The starting design was a 113-residue nanobody directed at ribosome-binding factor A from Spirochaetota.

Target sequence: MPQSNVNPRKLRLAEAILHIVQSAIIFEVEHKDIHKTTFINRVEISDDKKYAKIFVVPGSSDIAKIENEIDALNKISGFFRKKIASEVKVRVVPELKFVFDAGYIKAESVLKTLNNLNNEDNPQ

Starting nanobody: DVQLVESGGGLVQPGGSLRLSCAASESISSIIFLAWYRQGPGEQRELVAVILIGGIAPYADSVKGRFTISRDNAKNMVYLLMSNLRPEDTAVYYCNRLGGEPWGQGTQVTVSS

Residues are numbered sequentially along each chain, without an antibody numbering scheme. All structures and effects described here were computed, and none was measured by experiment.

The nanobody sat across a target helix and the neighbouring loop and strand. In CDR1, I32 touched target F39, and F33 lay against target Q22, I26, T37 and F39. CDR2 ran along the helix through V50, L52, I56 and P58. Framework residues L47 and A60 flanked target F27, while L98 in CDR3 met the target loop at K36 and T37.

Each step mutated the reference, meaning the best design up to that point, and only a predicted improvement was carried forward.

## Step 1: L52M+L98F

Binder L52 touched target Q22 and F39, and L98 touched target K36 and T37. The L52M+L98F substitution reduced predicted affinity. M52 kept the same partners and F98 added target I26, so the contacts did not explain the loss.

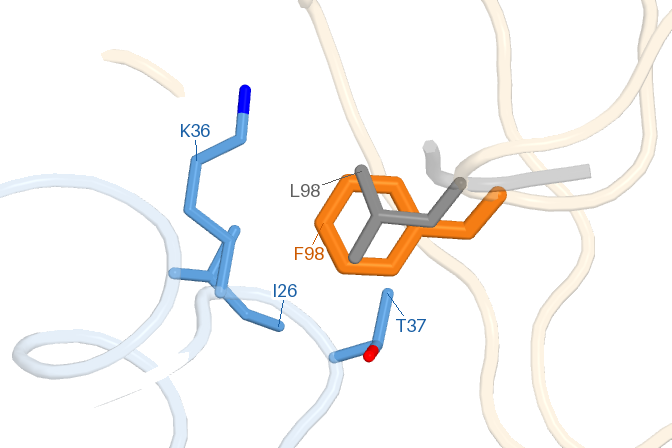
L98F beside target I26, K36 and T37, with the old side chain gray, the new one orange and target residues blue. Here and below, any dashes link polar atoms that lie close in one sampled model; some don't hold up in repeat predictions, and the text doesn't count them.

## Step 2: P58T+Y59Q

Binder P58 rested against target S23 and F27, while Y59 only grazed F27. By the model's reckoning, P58T+Y59Q was a weaker binder than the reference. T58 kept both contacts and hydrogen-bonded to target S23, and Q59 remained peripheral. Losing proline's rigidity or tyrosine's support within the nanobody may have outweighed the new bond.

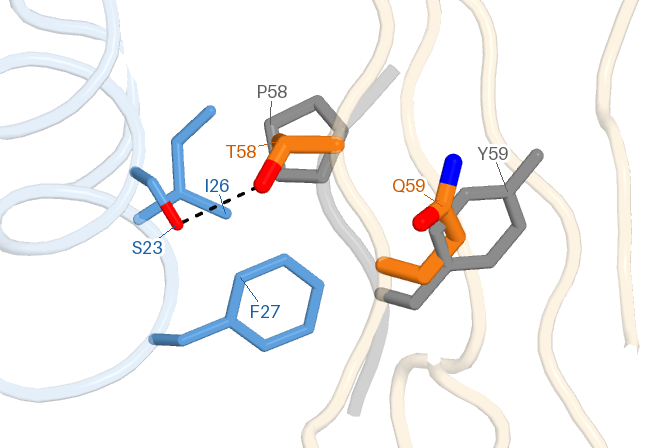
P58T+Y59Q with target S23, I26 and F27.

## Step 3: F33Q

Binder F33 lay among target Q22, I26, T37 and F39. With F33Q, the modelled hold on the target tightened, and this variant became the reference. Q33 traded the ring's contacts for a hydrogen bond to the backbone of target T37. The loop backbone probably favoured a slim polar partner over a nonpolar ring.

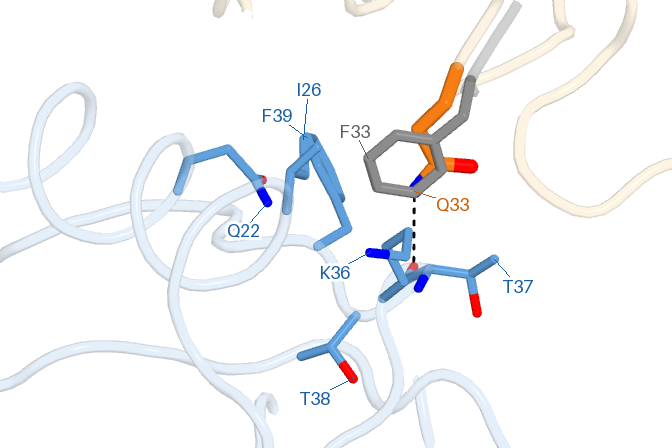
F33Q with target Q22, I26, K36, T37, T38 and F39.

## Step 4: P58L+Y59R

Binder P58 now touched target S23, I26 and F27, with Y59 still at the fringe of F27. When P58L+Y59R was made, predicted binding went down. L58 met target H19, Q22 and S23 instead, R59 stayed marginal, and binder I56 lost target L18 and H19. CDR2 may have sat less well on the helix, though losing Y59, as in step 2, could also have been responsible.

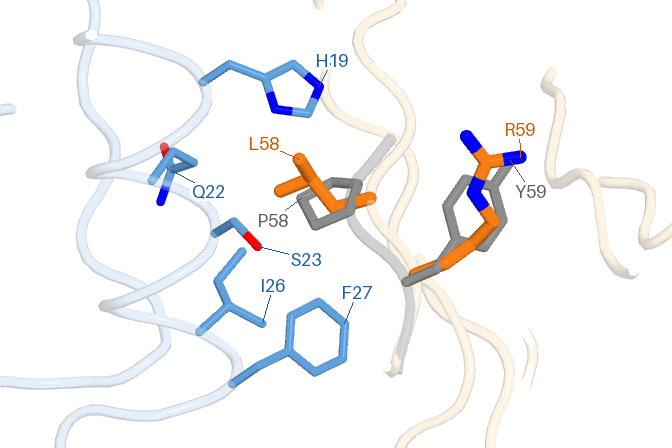
P58L+Y59R with target H19, Q22, S23, I26 and F27, the old binder superimposed on the new pose.

## Step 5: Q33Y+L98S

Binder Q33 bonded to the target T37 backbone, and L98 covered target I26, K36 and T37. The Q33Y+L98S substitution sharply reduced predicted affinity. Y33 touched target I26 and T37 without the bond, and the short S98 hardly reached T37. Two attachments to the same loop were weakened together, which probably explained the size of the drop.

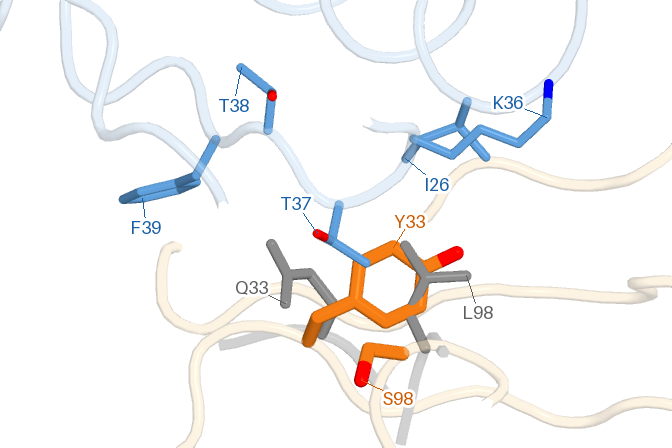
Q33Y+L98S with target I26, K36, T37, T38 and F39.

## Step 6: L52T+L98H

Binder L52 touched target Q22, and L98 lay against target I26, K36 and T37. The model rated L52T+L98H a stronger binder than the reference, which it replaced. T52 met target Q22 and F39, H98 kept leucine's partners, and binder Q33 gained a bond to the target T38 backbone. A smaller residue at 52 may have allowed closer seating, and histidine may have suited the polar loop, but neither mutation was tested alone.

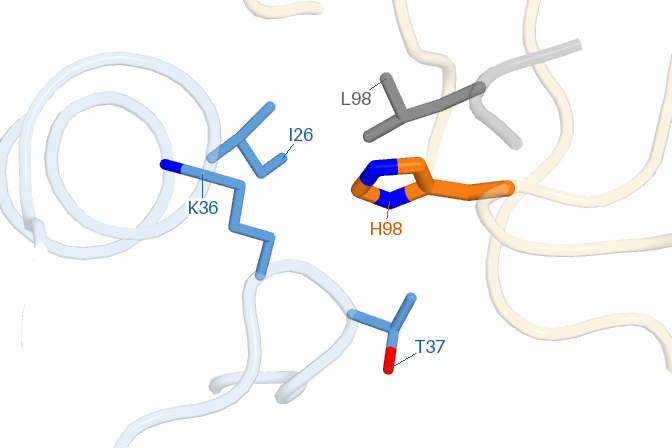
L98H with target I26, K36 and T37.

## Step 7: G55N

Binder G55 had no lasting contact with the target. With G55N, the modelled hold was essentially unchanged, and glycine was retained. N55 found no partner either, consistent with a position outside the interface.

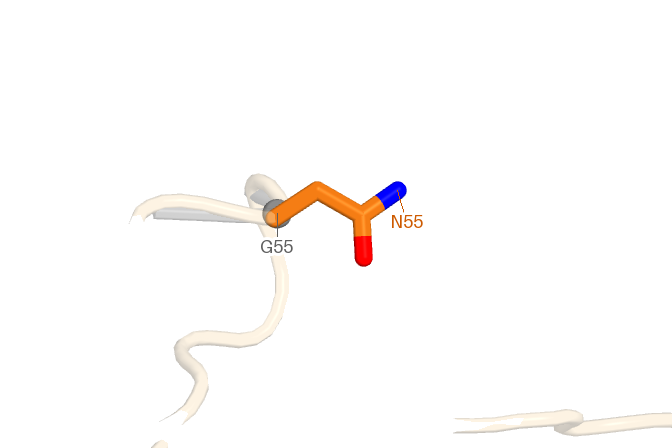
G55N, with no target residue near enough to be drawn.

## Step 8: I32L+P58A

Binder I32 touched target F39, and P58 touched target S23, I26 and F27. When I32L+P58A was made, predicted binding stayed about level, so the reference stood. L32 added target Y104, A58 lost target I26, and the backbone of binder A57 bonded to target H19. Gains and losses may have cancelled, and proline did not appear essential at 58.

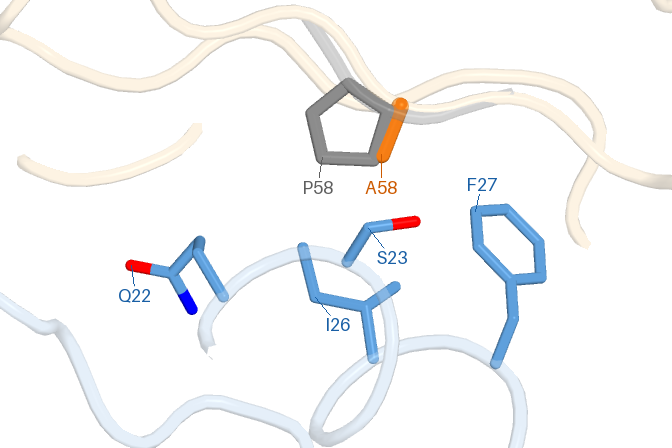
P58A with target Q22, S23, I26 and F27.

## Step 9: I53R

Binder I53 leaned against target F39. The I53R substitution reduced predicted affinity. R53 left the ring and formed a hydrogen bond to target Y104 and a salt bridge with target E108. Such polar pairs compete with water, and they apparently did not repay the lost hydrophobic contact.

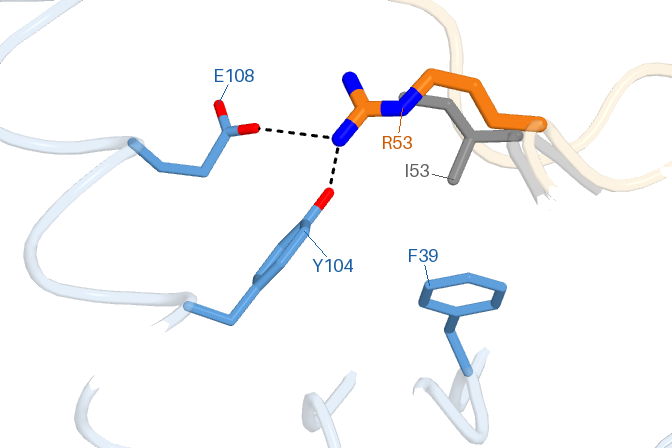
I53R with target F39, Y104 and E108.

## Step 10: S27Q

Binder S27, in CDR1, made no persistent target contact. By the model's reckoning, S27Q was about as good a binder as the reference, and it was not kept. The longer Q27 was equally unengaged, which probably explained the lack of effect.

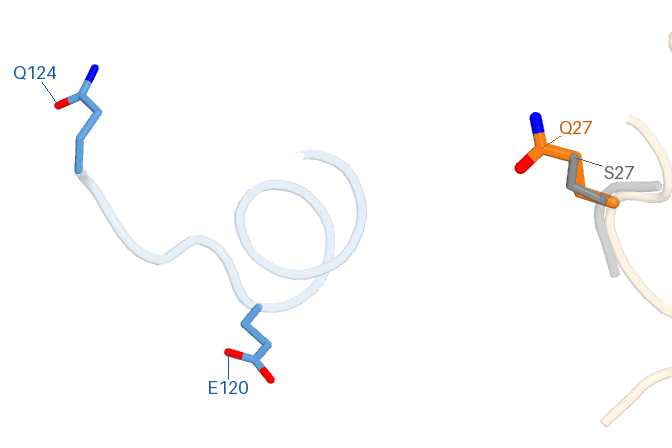
S27Q with target E120 and Q124.

## Step 11: S27T+T52F

Binder S27 was free of the target, whereas T52 touched target Q22 and F39. With S27T+T52F, the modelled hold loosened greatly. T27 stayed clear and F52 added target I26, but three binder contacts disappeared: Q33 with the T38 backbone, I53 with F39, and H98 with K36. The ring at 52 was the likelier cause, perhaps wedging its neighbours away from the target.

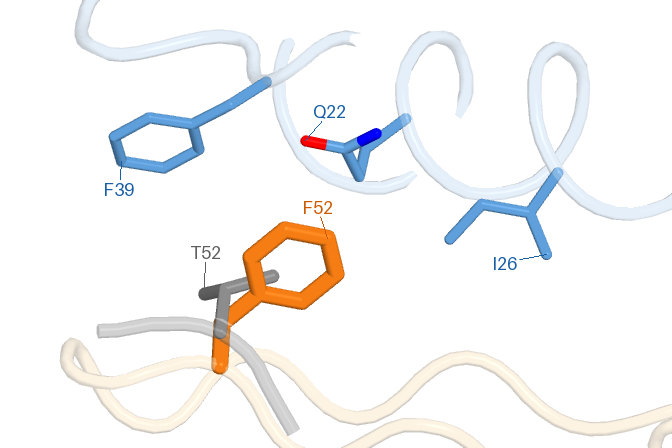
T52F with target Q22, I26 and F39.

## Step 12: S29Y+G99D

Binder S29 had no regular partner, and G99 only brushed target T37. When S29Y+G99D was made, predicted binding went down. Y29 skimmed target L111, and D99 pressed against target T37. Crowding a charge against the loop, or losing glycine's backbone freedom, may have been costly.

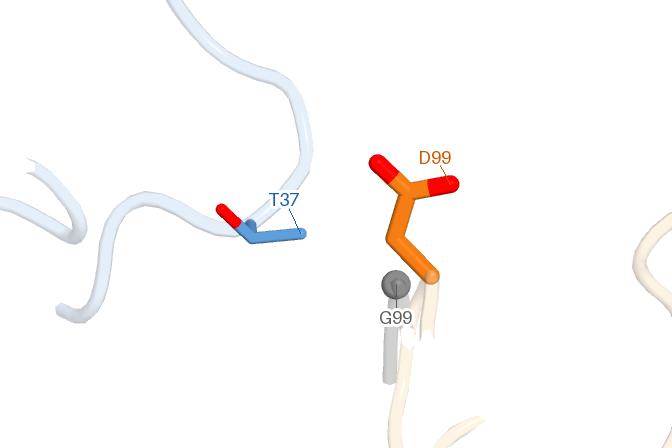
G99D with target T37.

## Step 13: I32P+G99L

Binder I32 touched target F39, and G99 lay at the edge of target T37. The I32P+G99L substitution greatly reduced predicted affinity. P32 lost hold of the target, and L99 contacted T37 while binder H98 lost it. Proline may have distorted CDR1, and leucine may have displaced its neighbour in CDR3.

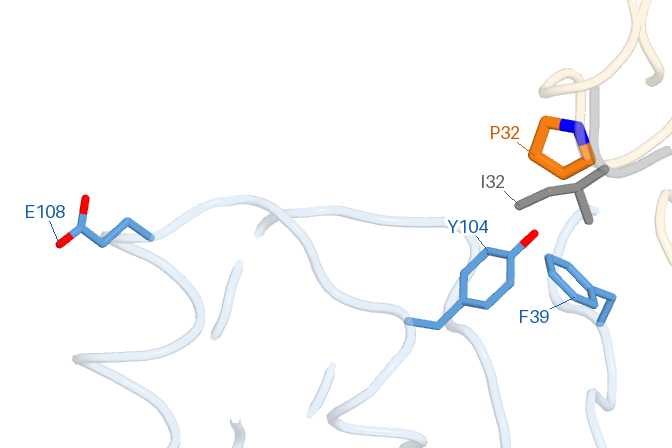
I32P with target F39, Y104 and E108.

## Step 14: V50E

Binder V50 sat against target I26. The model made V50E a far weaker binder than the reference. It could not place the complex reliably, so no new contacts could be read. Burying a carboxylate against a hydrophobic side chain was the likely penalty.

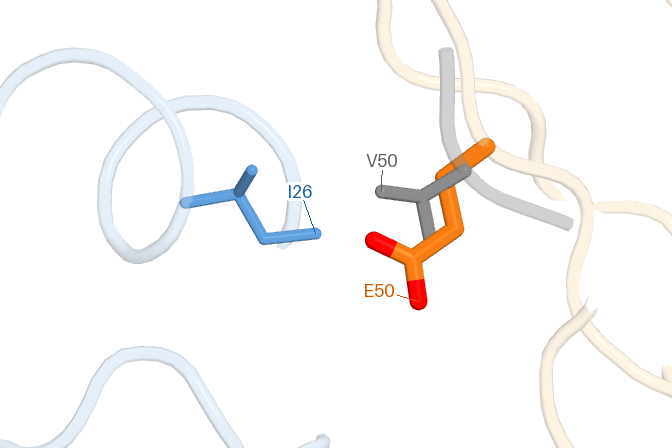
V50E with target I26.

## Step 15: T52P+G99Y

Binder T52 touched target Q22 and F39, and G99 just reached target T37. With T52P+G99Y, the predicted hold loosened drastically. The binding geometry was again uncertain, leaving the cause open. Proline could have disrupted the CDR2 backbone, and tyrosine could have crowded CDR3.

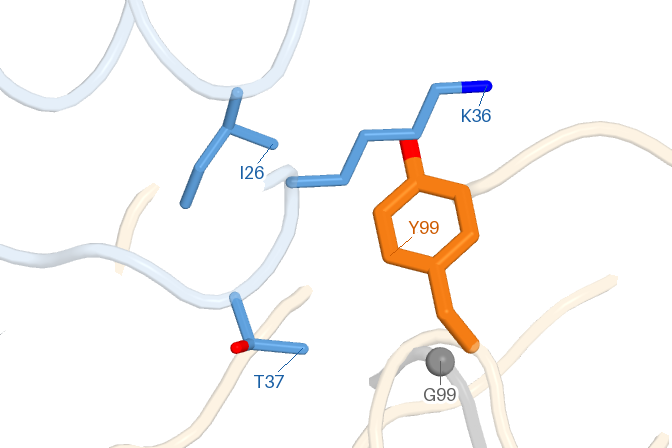
G99Y with target I26, K36 and T37.

## Step 16: T52L+G99S

The same two binder residues were mutated, T52 beside target Q22 and F39 and G99 near target T37. When T52L+G99S was made, predicted binding fell steeply. L52 kept threonine's partners, S99 had no stable contact, and binder Q33 lost its bond to the target T38 backbone. That bond had arrived with T52 and H98, suggesting that leucine altered the seating. Earlier references had tolerated L52, however, so losing glycine may also have mattered.

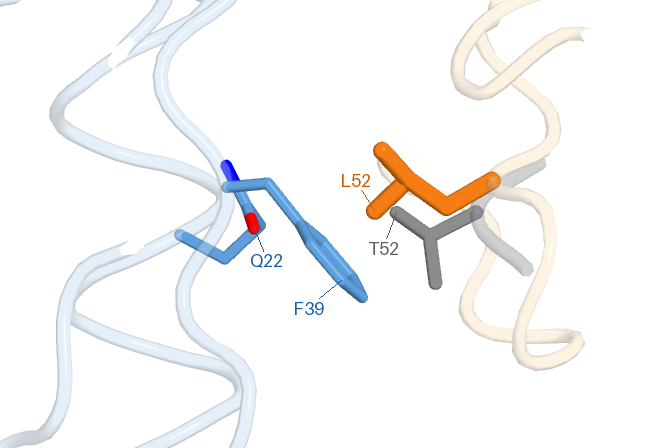
T52L with target Q22 and F39.

## Step 17: G54N+P58F

Binder G54 grazed target F39, and P58 touched target S23, I26 and F27. The G54N+P58F substitution enhanced predicted affinity and gave a new reference. N54 hydrogen-bonded to target N41, F58 spread over target H19, Q22, S23 and I26, and the binder A57 backbone bonded to target H19. In exchange, binder Q33 lost its T38 bond, T52 lost Q22, and I56 lost L18. The amide pairing and broad aromatic contact probably outweighed these losses, although their shares were not separated.

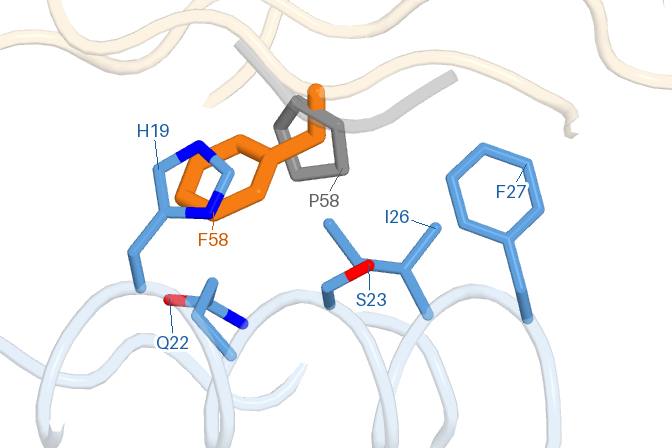
P58F with target H19, Q22, S23, I26 and F27.

## Step 18: T52Y+I56E

Binder T52 touched target F39, and I56 lightly met target L18 and H19. By the model's reckoning, T52Y+I56E was a much weaker binder than the reference. Y52 reached target Q22, I26 and F39, and E56 lay against target L18. Binder V50 lost target I26, while N54 exchanged its N41 bond for contact with F39. As in step 11, a ring at 52 seemed to displace its neighbours, and a charge beside leucine may have added to the cost.

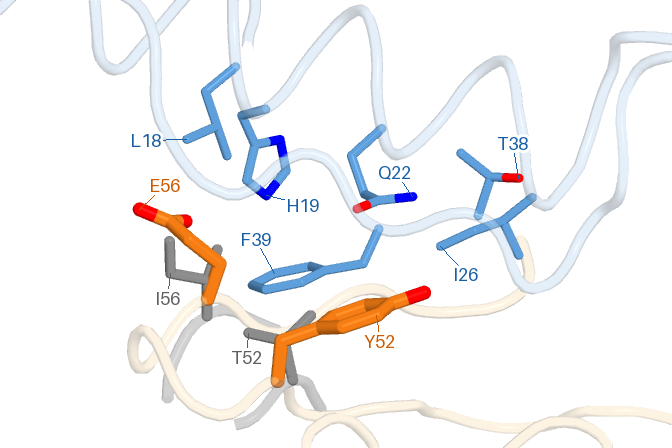
T52Y+I56E with target L18, H19, Q22, I26, T38 and F39.

## Step 19: Q33F+F58P

Binder Q33 bonded to the target T37 backbone, and F58 covered target H19, Q22, S23 and I26. With Q33F+F58P, which restored two starting residues, the modelled hold loosened. F33 touched target Q22, I26, T37, T38 and F39, while P58 met only target S23 and F27. Binder N54 and I56 gained contacts, but the bonds to target T37 and N41 vanished, as did binder T52's contact with F39 and H98's with I26. Broader contact at 33 apparently could not replace these interactions, in line with step 3.

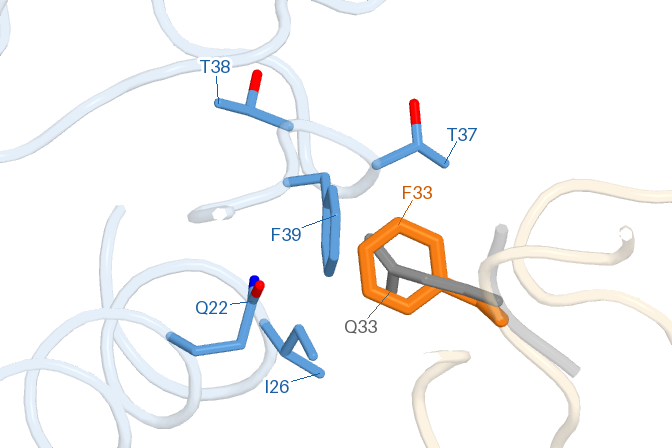
Q33F with target Q22, I26, T37, T38 and F39.

## The final design and the target's preferences

The best design came from step 17 and carried F33Q+L52T+G54N+P58F+L98H. It was predicted to bind far better than the start, with a confidently modelled interface.

Final nanobody: DVQLVESGGGLVQPGGSLRLSCAASESISSIIQLAWYRQGPGEQRELVAVITINGIAFYADSVKGRFTISRDNAKNMVYLLMSNLRPEDTAVYYCNRHGGEPWGQGTQVTVSS

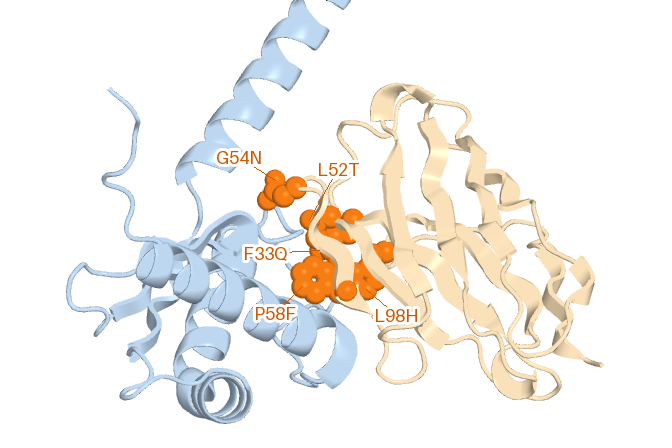
The whole final complex, with the target pale blue, the binder pale orange and side chains that differ from the start as orange spheres.

The predictions favoured hydrophobic cover for the target's nonpolar residues: binder V50 on I26, L47 and A60 around F27, and I32 and I53 on F39. Around these, they favoured neutral polar partners, with binder Q33 bonding to the T37 backbone and N54 to N41. The preferred design also had a compact threonine at 52, an aromatic ring at 58 along the helix, and histidine at 98 against target I26 and T37. Only Q33 was shown to help on its own.

The predictions argued against charge at binder positions 50 and 53. Less certainly, because the mutations came in pairs, they disfavoured bulk at 52, proline at 32 or 52, serine at 98, glutamate at 56, and replacing Y59 or G99. Positions 27 and 55 offered no gain with the residues tried. An added contact or hydrogen bond was often not enough, especially when neighbouring residues lost their own hold on the target.